The target is a reverse transcriptase domain-containing protein from Bacillota, possibly a single domain of it: MKWEEVRRIYPDRFVKIQILKAHIEDNVRYIDDLAVVKAFDDEREATRELVRTKDDELVYHTGKEKLEVQIKQIFGFRGAI

The starting binder is a nanobody, numbered sequentially along its chain: EVQLVESGGGVVQPGGSLRLSCAASGSISDIVQMAWYRQAPGKQRELVALISIVDLTKSADSVKGRFTISRVNAKDTVYLQMNSLRPEDTALYYCYMRRLRDVTSIKYWGQGTLVTVSS

Predicted complex (target, then binder):
Amino acid sequence: MKWEEVRRIYPDRFVKIQILKAHIEDNVRYIDDLAVVKAFDDEREATRELVRTKDDELVYHTGKEKLEVQIKQIFGFRGAI
Amino acid sequence: EVQLVESGGGVVQPGGSLRLSCAASGSISDIVQMAWYRQAPGKQRELVALISIVDLTKSADSVKGRFTISRVNAKDTVYLQMNSLRPEDTALYYCYMRRLRDVTSIKYWGQGTLVTVSS
């Protein structure tokens, strides 16, 4: 599914999503495909599910127009020319 | 290689307060969760508090209302404000961060900062 579709189906809700495909381009992570694991009406339930989040999952809010995970460049590499 | 560095531990009397800080030694991309864990002598490591990328927070029942986790977006820094400290809060406190990599995660742990609550 795309994030825009998730937002239509589950407007203004916390959701736990599974990342199925992603890629990095120009230090930006693009989420190409995802699945909704659970949608929550209750913020307390979403908070409880934080501790159960698997390595391929995250909790996000569909009120946010874009599914963005900030990418920072890890410095410890030096290019030689 | 990124390392997590905790600070702010120390010795404090019961009822006192401490603020723990954790910063990455470099930049970590794709951070989706940050947390504090603790381990007292002879006990298992336990979750103290967790904060998500959408600023949802969860605290252990034993610290609810006394400890507050927070973060600073621009600096990859997470804090634990510890109020009304009790002797049972004595432990080694570990910083934790989870970042996404492809369709899985990498987990980072700090070396810990000691908190002692005594007389």
């Amino acid at each position: 599914m795309k994030w825009e579709e998730v937002r239509r189906i589950y407007p203004d809700r916390f959701v736990k999503i599974q990342i199925l495909k992603a890629h990095i381009e120009d230090n930006v992570r693009y989420i190409d495909d995802l699945a909704v694991v659970k949608a929550f009406d209750d913020e307390r339930e979403a908070t409880r599910e934080l501790v159960r989040t698997k390595d391929d999952e995250l909790v996000y809010h569909t009120g946010k127009e874009k599914l963005e995970v900030q990418i920072k460049q890890i410095f410890g590499f030096r290019g030689a020319i | 290689e990124v390392q997590l560095v905790e600070s702010g531990g120390g010795v404090v009397q019961p009822g006192g307060s401490l603020r723990l800080s954790c910063a990455a030694s470099g930049s970590i991309s794709d951070i989706v969760q940050m947390a504090w864990y603790r381990q007292a002598p002879g006990k298992q490591r336990e979750l103290v508090a967790l904060i998500s990328i959408v600023d949802l927070t969860k605290s252990a029942d034993s610290v609810k209302g006394r400890f507050t986790i927070s973060r600073v977006n621009a600096k990859d820094t997470v804090y634990l404000q510890m109020n009304s400290l009790r002797p049972e809060d004595t432990a080694l406190y570990y910083c934790y961060m989870r970042r996404l990599r492809d369709v899985t995660s990498i987990k980072y742990w700090g070396q810990g900062t000691l908190v002692t609550v005594s007389s």

The site has a largely hydrophobic stretch, formed by the target's Phe14, Leu50, Val51, Leu58 and Tyr60, and charged features such as Arg29 and the loop from Lys54 to Asp56. The nanobody lays CDR2 against the hydrophobic stretch, reaches Arg29 with CDR1, and hydrogen-bonds to the loop through CDR3. Every structure here is computed, and every verdict on binding is a prediction from a modelled interface, with nothing measured.

We begin in CDR3 with Leu100Val and Asp102Asn, and predicted binding is far weaker. Leu100 rested against the target's Ile19 and Val69, and both original residues made backbone hydrogen bonds with its Arg29. Shortening one and neutralizing the other may loosen this anchor, but the variant has no reliable pose to inspect. We keep the starting binder.

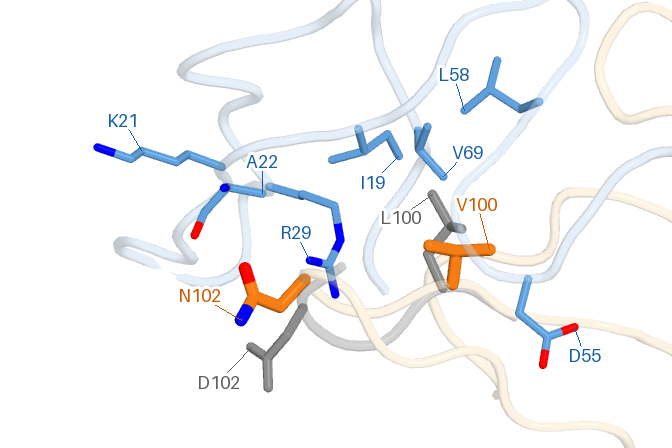
Leu100Val and Asp102Asn laid onto the earlier pose near Ile19, Arg29 and Val69, with old side chains gray, new ones orange and target residues blue. Dashes in these pictures mark polar contacts in a single prediction; the discussion ignores those that don't recur across predictions.

The next design combines Asp30Gly in CDR1 with Val103Thr in CDR3, and the predicted effect is positive. Gly30 gives up a salt bridge to the target's Arg29, while Thr103 still touches Ile19. Elsewhere, the binder's Val32 picks up the target's Leu58, and its Lys58 picks up Val51. Perhaps glycine lets the loop settle closer, though either substitution could be responsible. This becomes the current lead.

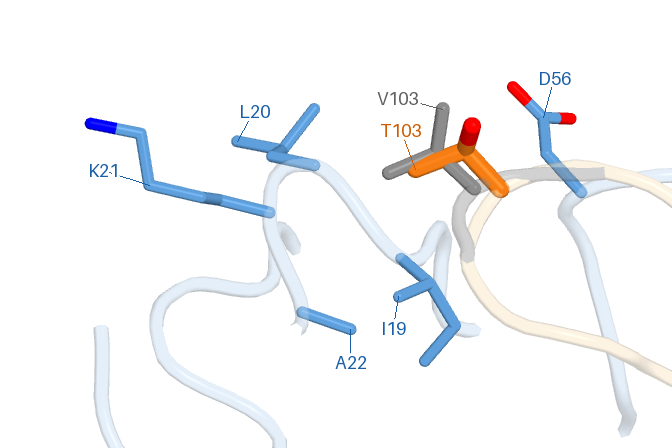
Val103Thr beside the target's Ile19 and Ala22.

With Ser29Asp, Lys58Ile and Ile106Val added, the binder is predicted to bind better. Ser29 only grazed the target, whereas Asp29 forms a salt bridge with its Arg29. In CDR2, Ile58 keeps the lysine's contacts with Thr47 and Val51, and an uncharged side chain plausibly suits that helix face. Position 106 makes no lasting contact either way. All three are carried forward.

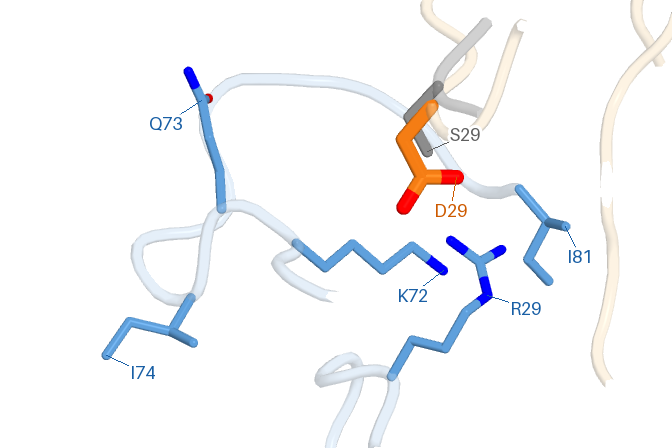
Ser29Asp with the target's Arg29 and Lys72.

Now take Asp29Tyr, Asp102Lys and Thr104Asp: predicted binding is much weaker. The binder adopts a different pose, with Tyr29 against the target's Ile71 and Gln73, Lys102 making a backbone hydrogen bond with Asp55, and Asp104 free of steady contact. Removing two acids near the target's Arg29, and making one a base, probably spoils the charge match.

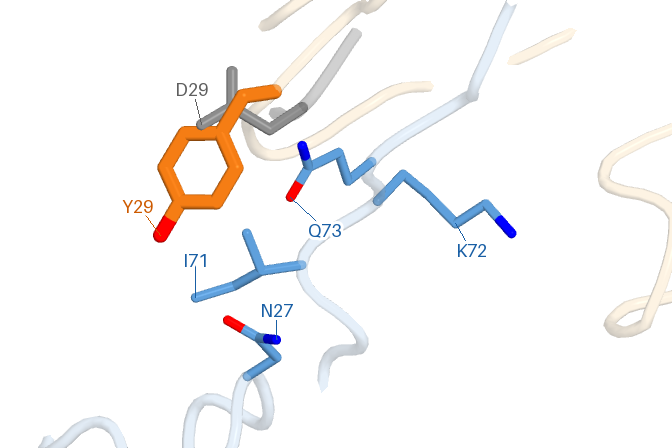
Asp29Tyr near the target's Ile71 and Gln73, with the old binder laid onto the new pose.

For Ser52Asp, Ile58Leu and Leu100Lys, the predicted effect is strongly negative. Asp52 only skims the target's Leu50, where serine sat snugly. Leu58 trades Val51 for Arg48, and Lys100 leaves Ile19 for Asp55. As the pose shifts, CDR2 also loses contacts with Phe14 and Tyr60. Placing two charges against hydrophobic partners is a likely cause.

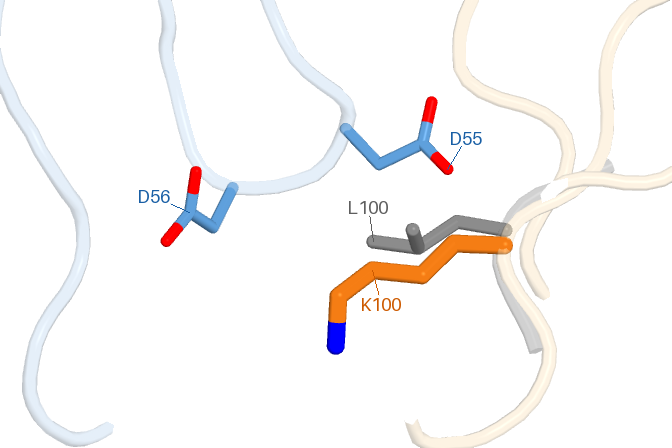
Leu100Lys near the target's Asp55 and Asp56, with the old binder laid onto the new pose.

A design carrying Val54Ile, Leu56Phe and Asp102Asn is predicted to bind worse. Ile54 adds the target's Lys64 to its contacts, but Phe56 loses Ala46, and the binder's Ile58 slips off Val51. The ring may fit poorly against the helix. Asn102 also removes a negative charge near the target's Arg29, so the blame cannot be assigned.

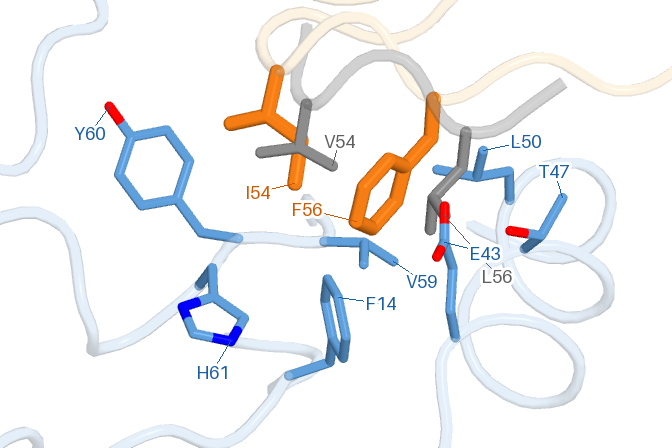
Leu56Phe and Val54Ile among the target's Phe14, Glu43 and Tyr60.

Leu50Met and Leu56Ile, both conservative changes in CDR2, give weaker predicted binding. Met50 keeps the target's Leu50 and adds Val51, while Ile56 retains Phe14, Glu43 and Ala46. The contacts do not explain the loss, and the current lead stands.

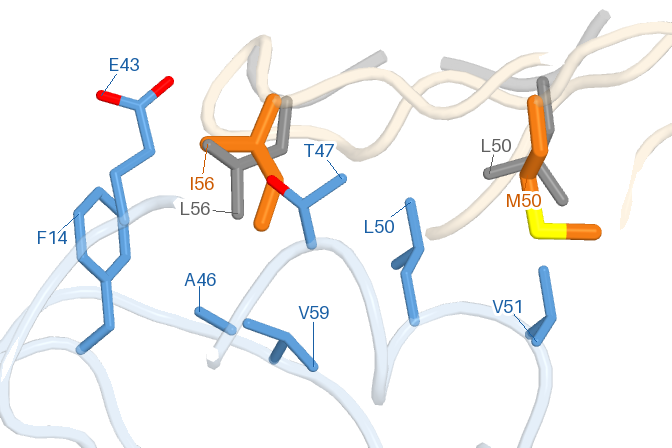
Leu56Ile and Leu50Met facing the target's Phe14, Ala46, Leu50 and Val51.

Next we pair Val54Ile with Tyr108Asn, and predicted binding is stronger. Valine touched the target's Phe14 and Tyr60; isoleucine, one carbon larger, also reaches Val59 and Lys64. Position 108 has no steady partner before or after. The pose shifts, bringing the binder's Ile53 onto Leu58 and its Arg98 onto Thr53, while Ser105 lets go of Asp55. Fuller hydrophobic packing is a reasonable explanation, and it suggests that Ile54's companions caused the earlier loss. This is now the current lead.

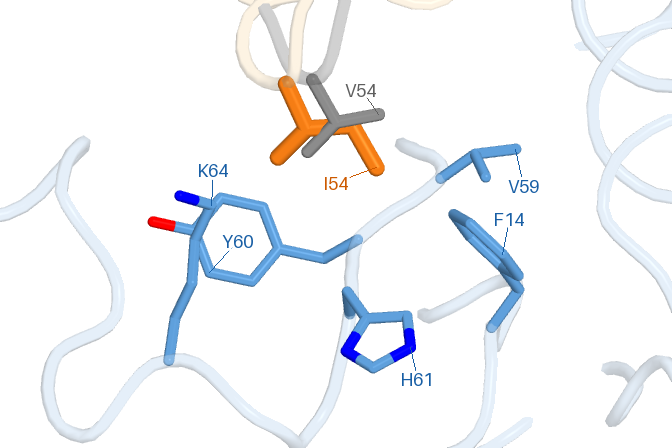
Val54Ile with the target's Phe14, Val59, Tyr60 and Lys64.

In CDR1, Ile28Thr with Val32Asp has a negative predicted effect. Thr28 lacks the backbone hydrogen bond that Ile28 made with the target's Lys72. Asp32 still lies against the target's Leu58, which offers nothing to compensate a charge. The pose moves, and the binder's Ile53 loses that same leucine.

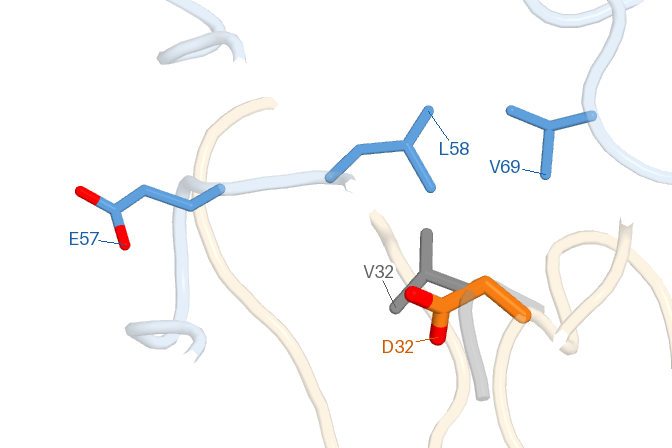
Val32Asp beside the target's Glu57, Leu58 and Val69.

Combine Val32Asp with Ile53Phe, and the design is predicted to bind worse. Phe53 keeps the target's Leu58 and Tyr60 and adds Val69, while Asp32 remains on Leu58. In the shifted pose, however, the binder's Arg98 loses part of its hold on Thr53, Lys54 and Asp55. New contacts elsewhere apparently do not make up for it.

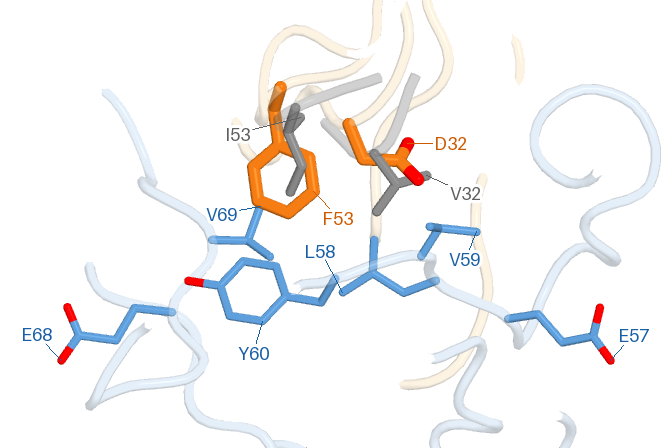
Ile53Phe and Val32Asp around the target's Leu58, Tyr60 and Val69.

Val32Asp alongside Thr104Gly gives weaker predicted binding. Thr104 had no steady partner, and glycine merely brushes the target's Asp55 and Asp56. Asp32 again meets Leu58, the binder's Ile53 trades that leucine for Val69, and Arg98 sits less closely on the loop. The shared aspartate looks increasingly suspect.

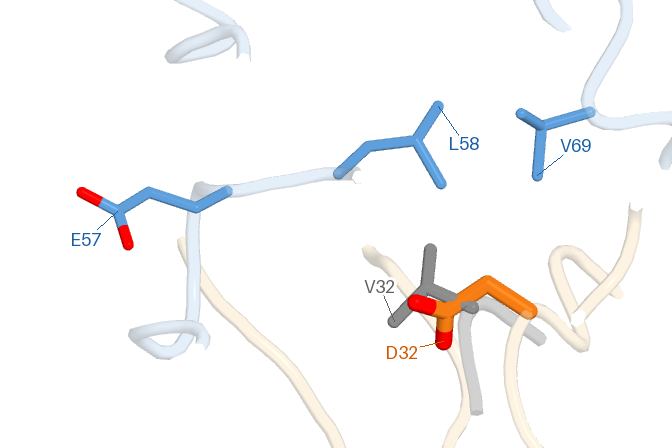
Val32Asp with the target's Leu58 and neighbouring Glu57.

Back in CDR2, Ile54Ser with Leu56Ile is predicted to bind far worse. Ser54 hydrogen-bonds to the backbone of the target's Val59 and still touches Tyr60, but gives up Phe14 and Lys64. Ile56 keeps Phe14 while moving from Glu43 and Ala46 to Thr47 and Leu50. A hydrogen bond seems a poor exchange for the lost hydrophobic bulk.

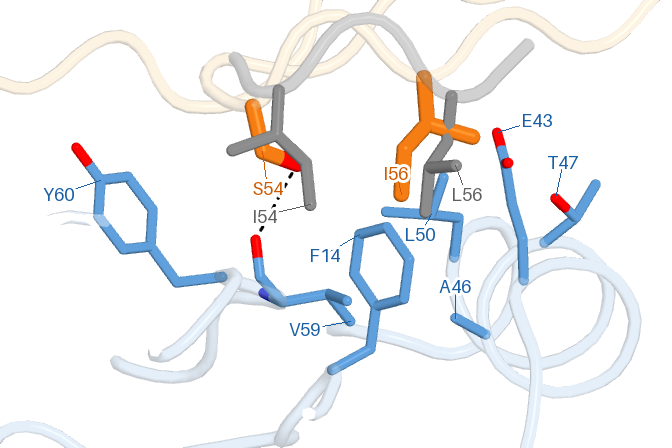
Leu56Ile and Ile54Ser near the target's Phe14, Val59 and Tyr60.

With Ile53Phe and Arg99Asp, the predicted effect is sharply negative. Ile53 lay against the target's Leu58 and Tyr60, and Arg99 was at the fringe of Asp55. No dependable pose emerges. Since Phe53 allowed one earlier, we might suspect repulsion between the binder's new Asp99 and the target's acidic loop.

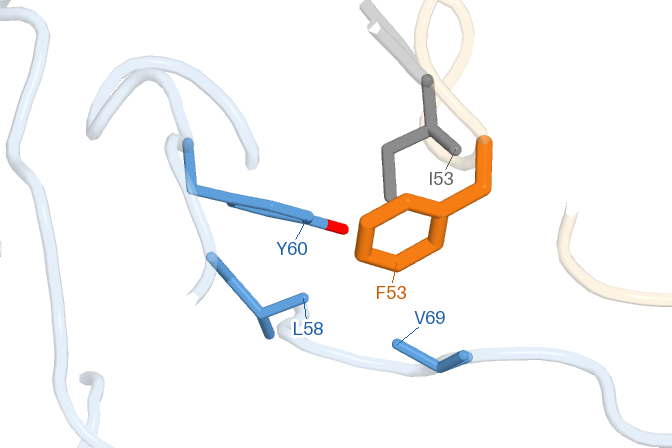
Ile53Phe with the target's Leu58, Tyr60 and Val69.

Val32Asp, Asp102Gly and Thr104Gly together make predicted binding weaker. In the current lead, Asp102 forms a salt bridge with the target's Arg29, which glycine cannot do. Gly104 grazes the acidic loop, Asp32 stays on Leu58, and the binder's Arg98 loses contacts as the pose shifts. Every design with Asp32 has fallen behind, though it never appears alone.

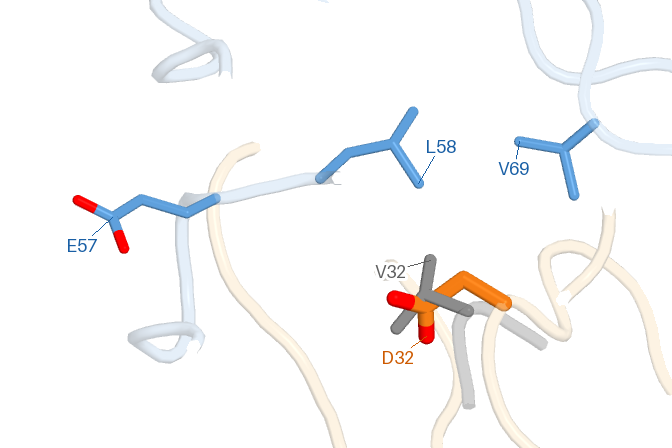
Val32Asp next to the target's Leu58 and Val69.

The design with Gly26Gln and Ile54Trp is predicted to bind much worse. Position 26 has no steady contact in either form. Trp54 retains only the target's Lys64, abandoning Phe14, Val59 and Tyr60, and the displaced binder loses its salt bridge from Asp29. Tryptophan is probably too large for a space where serine seemed too small.

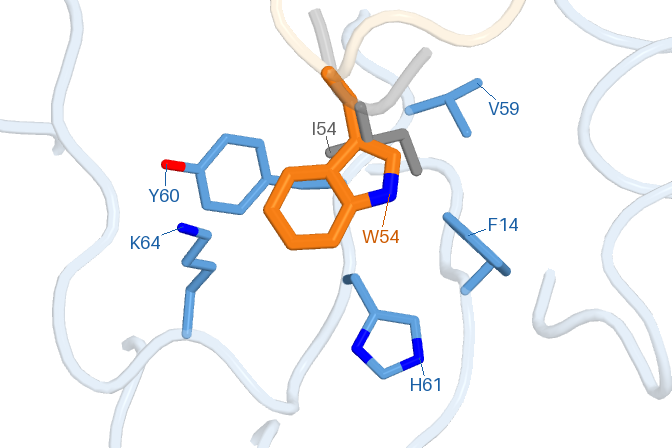
Ile54Trp near the target's Phe14, Tyr60 and Lys64.

Ile28Thr with Asp29Asn leaves predicted binding about the same. Thr28 loses the backbone hydrogen bond to the target's Lys72. Asn29 replaces the salt bridge to Arg29 with a hydrogen bond and touches Ile71. A neutral polar partner apparently suffices here, and this tolerance of Thr28 points further toward Asp32 as the earlier problem. We keep the current lead.

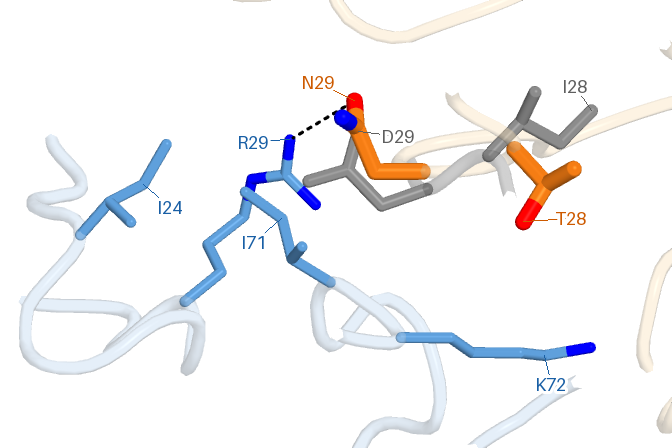
Asp29Asn and Ile28Thr with the target's Arg29, Ile71 and Lys72.

For Ile58Pro and Arg98Leu, predicted binding is far weaker, and no trustworthy pose is found. Ile58 covered the target's Thr47, Arg48, Leu50 and Val51, and proline may distort the binder's strand there. Arg98 hydrogen-bonded to Thr53 and to the backbone of Lys54, Asp55 and Glu57, which a leucine side chain cannot do. Either loss could be enough.

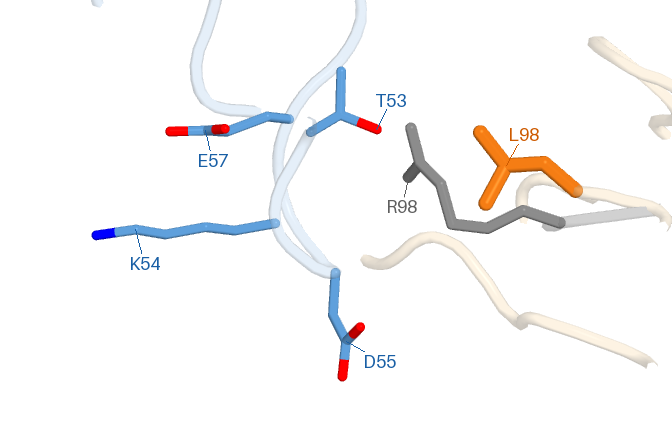
Arg98Leu against the target's Thr53, Lys54, Asp55 and Glu57.

The best design overall carries Ser29Asp, Asp30Gly, Val54Ile, Lys58Ile, Val103Thr, Ile106Val and Tyr108Asn. It has a confidently modelled interface and is predicted to bind far better than the start: EVQLVESGGGVVQPGGSLRLSCAASGSIDGIVQMAWYRQAPGKQRELVALISIIDLTISADSVKGRFTISRVNAKDTVYLQMNSLRPEDTALYYCYMRRLRDTTSVKNWGQGTLVTVSS

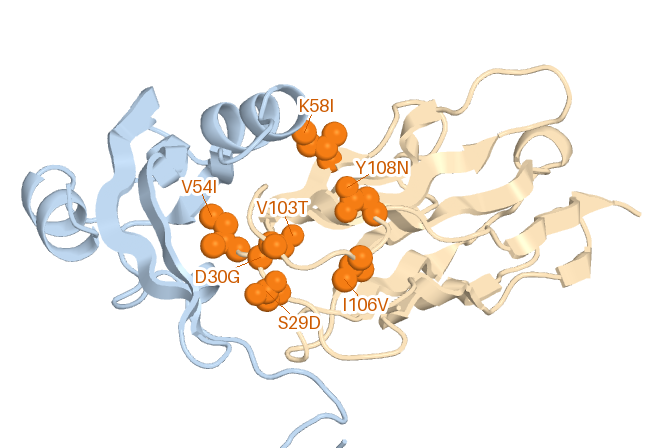
The final complex, with the target pale blue, the binder pale orange and side chains that differ from the start as orange spheres.

So what does this target want? The predictions favor medium-sized aliphatic side chains across CDR2: Leu50 against the target's Leu50, Ile53 against Leu58 and Tyr60, Ile54 and Leu56 around Phe14, and Ile58 along the helix bearing Thr47 and Val51. The binder's Val32 and Leu100 extend that hydrophobic cover to the target's Leu58 and Ile19.

Around this core, they favor Arg98 as a hydrogen-bond donor to the target's loop, Arg101 paired with Asp56, and, facing the target's Arg29, an acid at binder position 102 and aspartate or asparagine at position 29. Because the substitutions came in groups, individual preferences remain inferences, but the predictions argue against charges at binder positions 32, 52 and 100, aromatic rings at 53, 54 and 56, a small polar residue at 54, proline at 58, and charge reversals at 99 and 102.